# Interface edits in a minibinder against a cyanobacterial protein

The target is a peptide ABC transporter substrate-binding protein from Cyanobacteriota, possibly a single domain of it.

Target sequence: MTQTQLFVSTEIDEIPTSRTSQPNPVPAEPDRQPVPILVIGSQKGIDKIVSALYLRRFAAVQEWSQILPAPTIGKLMRSLIRYVSLD

Starting binder sequence: SEYEKELRAYENGGAYLRSELEKIENSPLANSKEAQRKIAEIKALFVEFQANEDELAILIAKLKSPEDEKRIEAQIMKVFIPLVKIPILIQMIQ

Computed backbone of the complex, before any changes:
Amino acid sequence: MTQTQLFVSTEIDEIPTSRTSQPNPVPAEPDRQPVPILVIGSQKGIDKIVSALYLRRFAAVQEWSQILPAPTIGKLMRSLIRYVSLD
Amino acid sequence: SEYEKELRAYENGGAYLRSELEKIENSPLANSKEAQRKIAEIKALFVEFQANEDELAILIAKLKSPEDEKRIEAQIMKVFIPLVKIPILIQMIQ
Repeated sequence: MTQTQLFVSTEIDEIPTSRTSQPNPVPAEPDRQPVPILVIGSQKGIDKIVSALYLRRFAAVQEWSQILPAPTIGKLMRSLIRYVSLD
Repeated sequence: SEYEKELRAYENGGAYLRSELEKIENSPLANSKEAQRKIAEIKALFVEFQANEDELAILIAKLKSPEDEKRIEAQIMKVFIPLVKIPILIQMIQ
């Protein structure tokens, strides 16, 4: 059972069968969502933003992707994922 | 041209990302079903990326007018979109 209820999300459900309820000792964090962060600009501008975020303890430099092109001619990009909890 | 430089940047970015996928495929990270699903999604995005990159190269080679530049710029966006998604998916495996 369980589950109950419940669960419950935004839909209403019920009952009985059977024993598919197996405990899962480490479920994925189901309410954590991946949120991509893109920094787009010149090489120097991107480096300054990444450094500033490092100094604020937001992200280590190696968490960012390698420099990649952006769709604006002459602009570059780095990306990072943050997993966030939805309460 | 600036467009040719941009195309080369996308080619280099794609090559880098293909090598990163290869490292994942040769590692224990590739063993879970979730990782296998993301790898399949990444491979589909590489197919899309390559097709869009090939079309971009054709448009650049035929550039003659400002109207052609608008088509090139629209095609650059089509190349860019899978290039954004691939590193995100790679990071989610790691």

The structures and binding effects described here, however plausible, are computed predictions and have not been measured.

Variant 1. The binder edits Y10S in helix 1 and F80V and Q91Y in helix 3 decrease predicted affinity relative to the starting design, which remains the template. Originally, Y10 rests on target P69 and hydrogen-bonds to the A70 backbone, F80 covers target P69–P71 and M77, and Q91 touches target I81. The variant has no reliable placement. Shrinking two aromatic side chains may be responsible, but no edit is isolated.

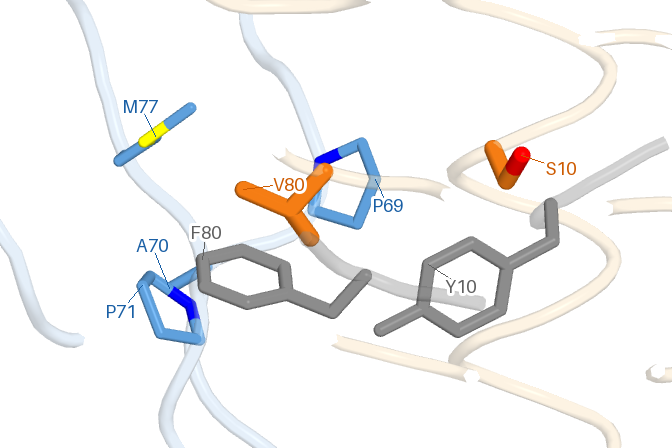
Binder edits F80V and Y10S beside target P69, A70, P71 and M77, with old side chains gray, new ones orange and target residues blue. Only one of the repeated predictions is pictured each time, with dashes for its possible hydrogen bonds; only those that persist from model to model count as bonds in the text.

Variant 2. M77F, in binder helix 3, is predicted to destabilize the complex. The methionine lies against target P71, whereas the phenylalanine variant cannot be docked with confidence. A rigid ring may fit this spot less well than a flexible chain.

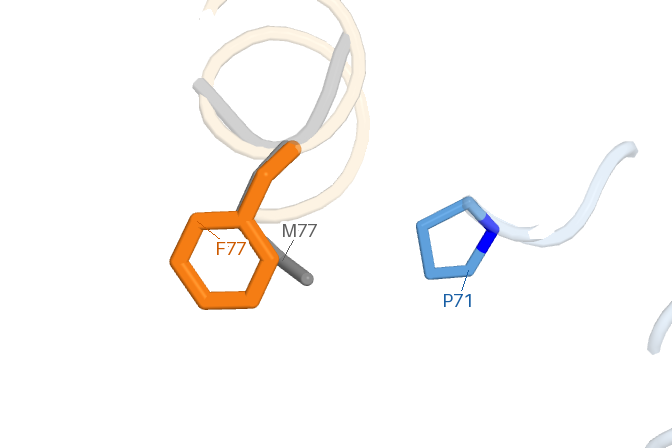
M77F near target P71, with the variant laid onto the template's pose.

Variant 3. With Y10M alone, the binder comes out behind in the prediction, and its position becomes uncertain. Methionine has neither a ring to set against target P69 nor a hydroxyl to offer the A70 backbone, suggesting that one or both features of the tyrosine matter.

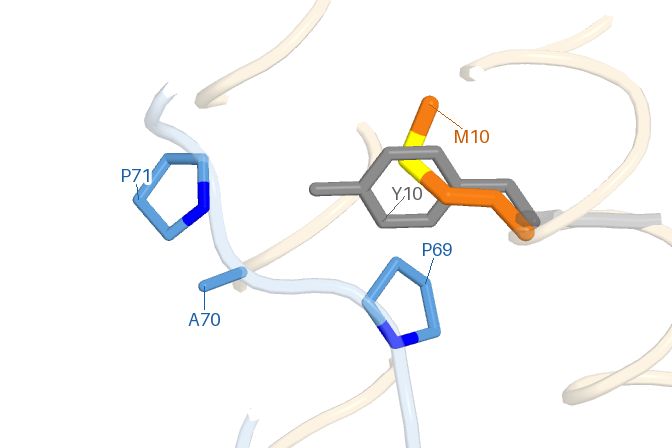
Y10M near target P69, A70 and P71, overlaid on the template's pose.

Variant 4. Combining E6L, Y10L and I88L gives what is expected to be a weaker binder. In the template, E6 touches target I73, and I88 meets target P36 and I81. No dependable pose emerges for the variant. Losing Y10 could be enough, so the other edits cannot be judged.

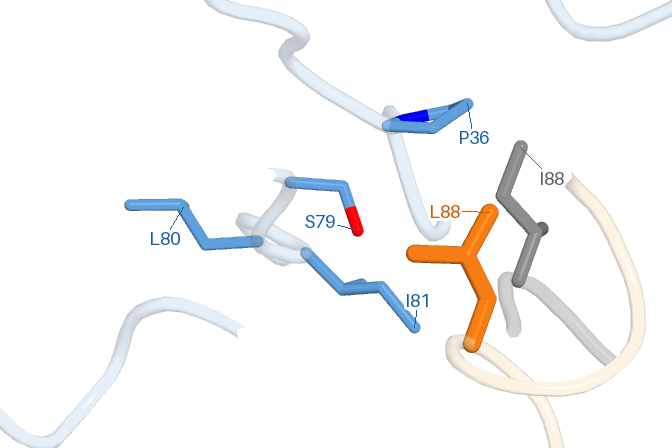
I88L beside target P36, S79, L80 and I81.

Variant 5. I88R, in helix 3, makes the design less likely to bind, by the model. The binder's isoleucine sits on the nonpolar strand residues P36 and I81 of the target. Burying a charge there is probably costly, although the modelled complex is too uncertain to show where arginine goes.

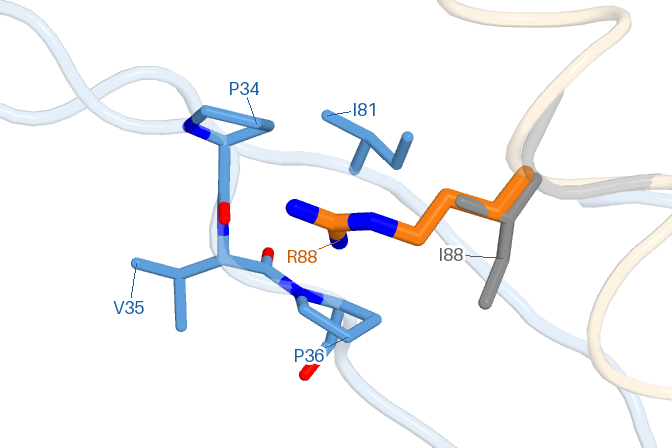
I88R near target P34, V35, P36 and I81, overlaid on the template's pose.

Variant 6. With L63V in a binder loop and F80W and I88L in helix 3, predicted affinity increases greatly, and this variant becomes the template. W80 keeps the phenylalanine's packing against target A70, P71 and M77 and reaches target I15, L38 and I40. It also hydrogen-bonds to the target's P69 backbone, as tryptophan's ring NH allows. L88 retains target P36 and I81 and adds I12, while position 63 makes no lasting contact before or after. Elsewhere, binder I76 gains target I73, binder K85 gains target I12, and binder Q91 bonds to the target's S79 backbone. This variant alone cannot divide the credit among the edits.

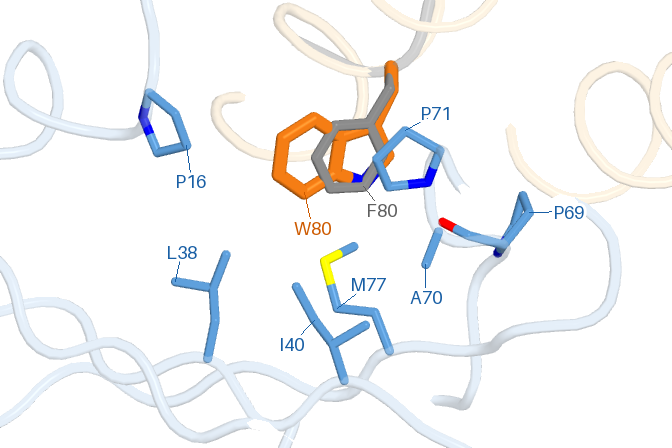
F80W among target L38, I40, P69, A70, P71 and M77, with the earlier binder laid onto the variant's pose.

Variant 7. E6Y and G13M in helix 1, together with L83Y in helix 3, put the binder far behind in the prediction. The original residues meet the same target loop: E6 contacts target I73, G13 grazes target L68, and L83 contacts target P69. Larger side chains may crowd this loop, but there is no trustworthy pose to confirm it.

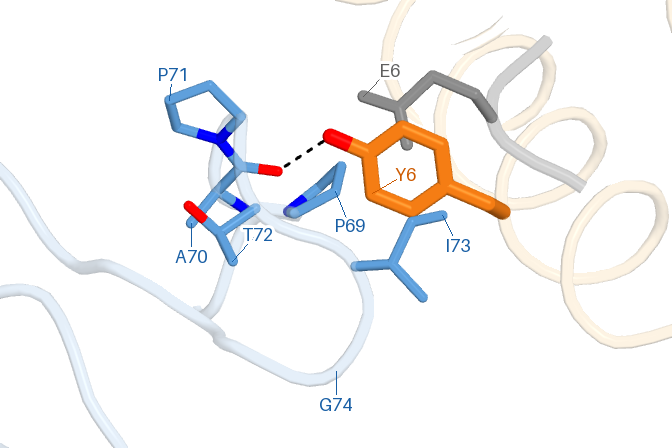
E6Y beside target residues P69 through G74.

Variant 8. The binder edit W80I is predicted to destabilize the complex severely, leaving no well-defined pose. Isoleucine is hydrophobic, but its side chain cannot bond to the target's P69 backbone and is probably too short to span target L38, P71 and M77.

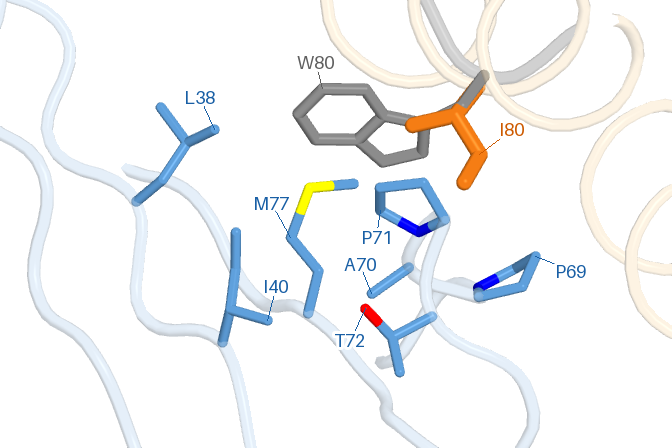
W80I near target L38, I40, P69, P71 and M77, overlaid on the template's pose.

Variant 9. A design carrying L17W in helix 1 is expected to be a much weaker binder. The leucine meets target L68, and replacing it leaves the binding position unresolved. The site may lack room for so large a ring system.

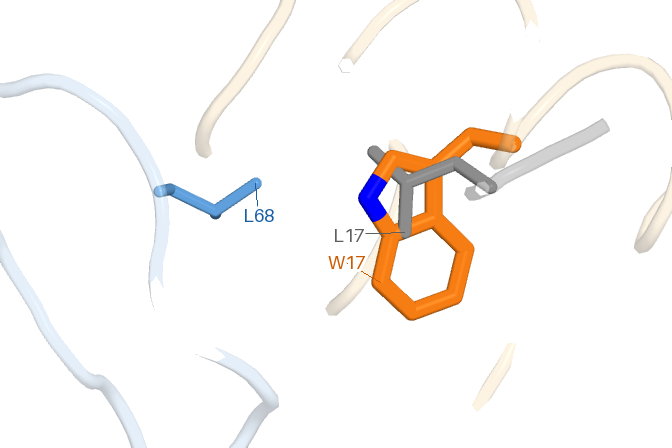
L17W beside target L68.

Variant 10. W80F restores the binder's original phenylalanine, and predicted affinity decreases sharply. The model finds no convincing pose even with V63 and L88 retained. This points to W80 as necessary for the gain in variant 6, plausibly through its broader surface and its bond to the target's P69 backbone.

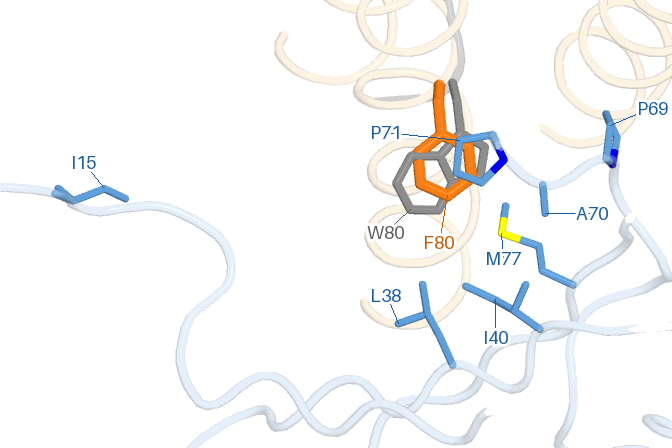
W80F among target I15, L38, I40, P69, P71 and M77.

Variant 11. With K5D in helix 1 and E34S in helix 2, the binder comes out ahead in the prediction, and both edits enter the template. Neither position contacts the target consistently, before or after, and binder K85 loses its contact with target I12. The contacts do not explain the gain.

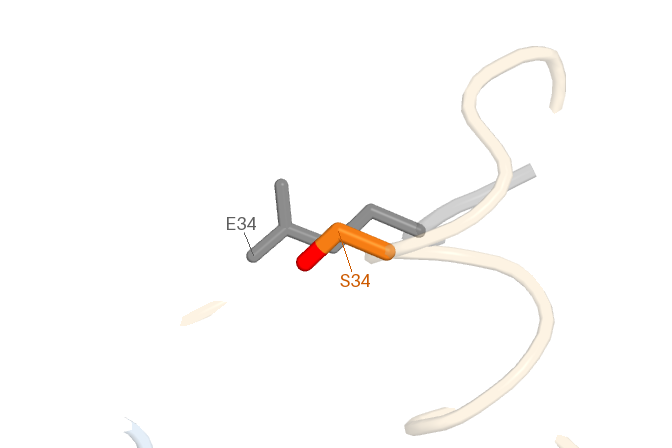
E34S, with no target residue close enough to draw.

Variant 12. Reverting two binder positions through W80F and L88I makes binding far less likely, by the model. In the current template, W80 covers target L38, A70, P71 and M77 and bonds to the P69 backbone, while L88 meets target P36 and I81. The variant cannot be placed reliably. Because W80F alone behaves similarly, this says little about position 88.

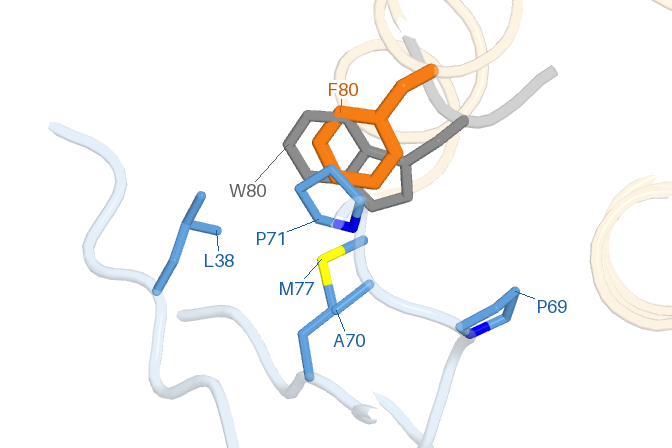
W80F beside target L38, P69, A70, P71 and M77.

Variant 13. P87N, in binder helix 3, is predicted to stabilize the complex greatly and joins the template. Asparagine keeps the proline's contact with target L68 and adds a hydrogen bond to target S79. Binder Q91 gains a further bond to that serine, while giving up target L80 and its bond to the target's I81 backbone. Binder L17 also leaves target L68. Polar pairing around S79 probably outweighs these losses, and removing a proline may steady the helix too.

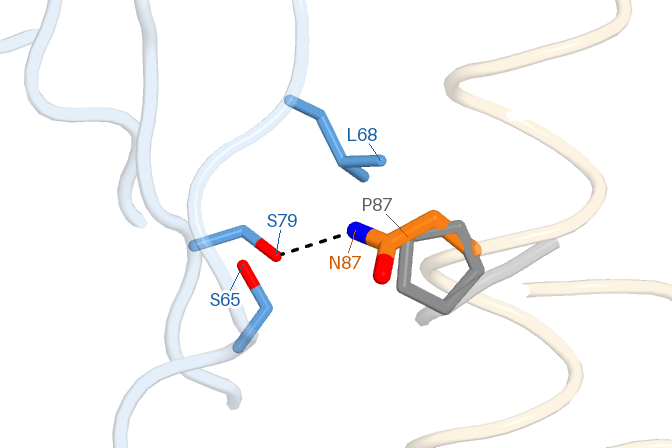
P87N beside target S65, L68 and S79.

Variant 14. E2L, at the start of binder helix 1, leaves predicted affinity about the same and is not retained. Both side chains lie against target I73, so extra hydrophobicity appears to add little here.

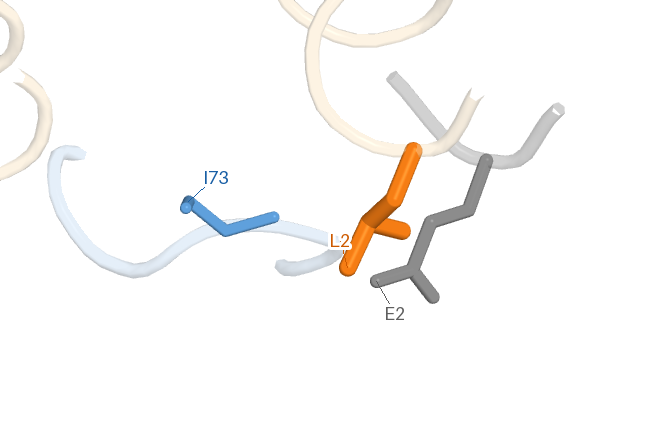
E2L beside target I73.

Variant 15. Y10P, I76G and W80R together are expected to give a weaker binder. P10 only grazes target P69 and lacks the tyrosine's bond to target A70. G76 loses target P71 and scarcely reaches I73. R80 contacts target A70, P71 and I73 but forfeits L38, M77 and the P69 bond. The binder shifts: its L7, R8 and Y16 pick up target I67, L76 and L68, respectively, while its E2, Y3 and E6 leave target I73. Proline and glycine may also weaken the helices, but the effects cannot be separated.

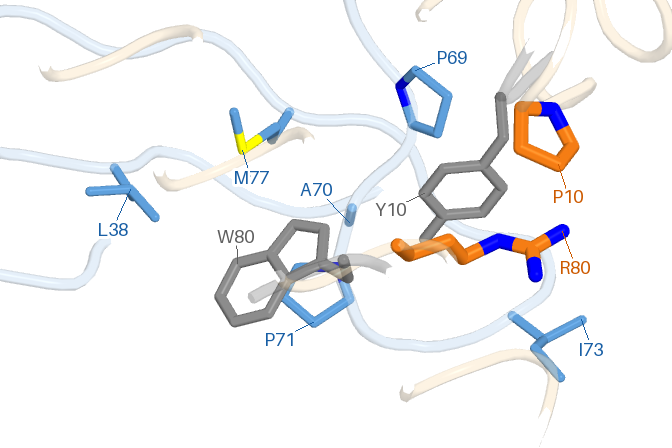
W80R and Y10P near target L38, P69, A70, P71, I73 and M77.

Variant 16. The helix 3 edits L83M, V84T and L88W leave the binder behind in the prediction. M83 keeps target P69 and adds L68, T84 keeps target M77, and W88 adds target I12 and L38 to P36 and I81. Binder Y16 also gains target L68. These added contacts do not explain the loss, which might reflect strain from W88 or a polar threonine in a nonpolar site.

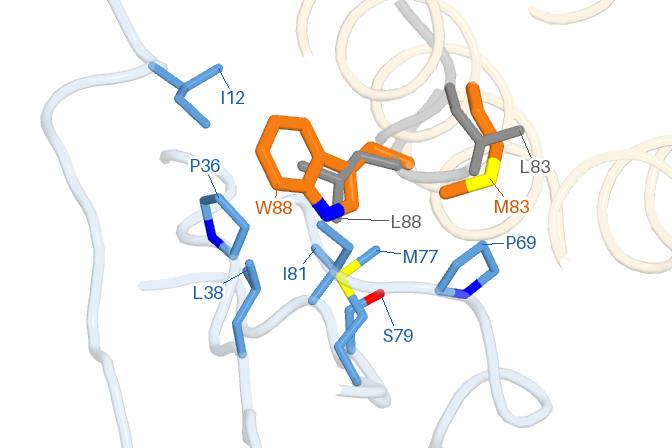
L88W and L83M near target I12, P36, L38, P69 and I81.

The best design overall is variant 13, which carries K5D, E34S, L63V, F80W, P87N and I88L. Its interface is modelled with confidence, and its predicted affinity is far above that of the starting design.

Final binder sequence: SEYEDELRAYENGGAYLRSELEKIENSPLANSKSAQRKIAEIKALFVEFQANEDELAILIAKVKSPEDEKRIEAQIMKVWIPLVKINLLIQMIQ

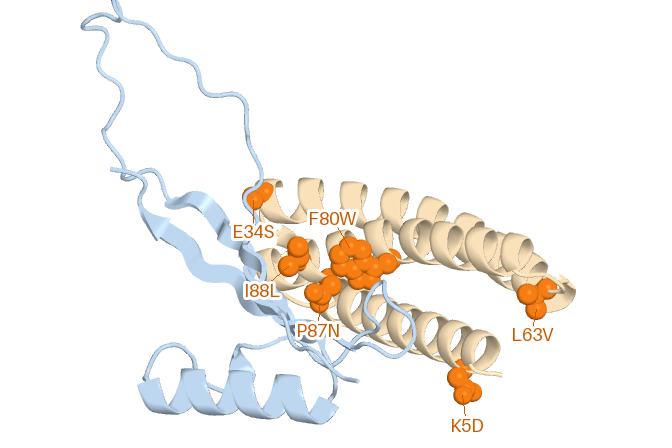
The whole final complex, with the target pale blue, the binder pale orange and side chains that differ from the start as orange spheres.

The predictions favor a binder that covers the target's L68–I73 loop and nearby strands with nonpolar side chains and well-placed hydrogen bonds. The clearest preferences are tryptophan at binder position 80, which combines broad packing with a backbone bond, and asparagine at 87, which joins binder Q91 in bonding to target S79. Tyrosine is favored at binder position 10, methionine at 77, and a medium-sized aliphatic residue at 88.

The predictions disfavor smaller residues at 80, arginine at 88, tryptophan at 17 and phenylalanine at 77. Enlarging positions 6, 13 and 83 together also fares poorly, and added contacts alone do not ensure higher predicted affinity.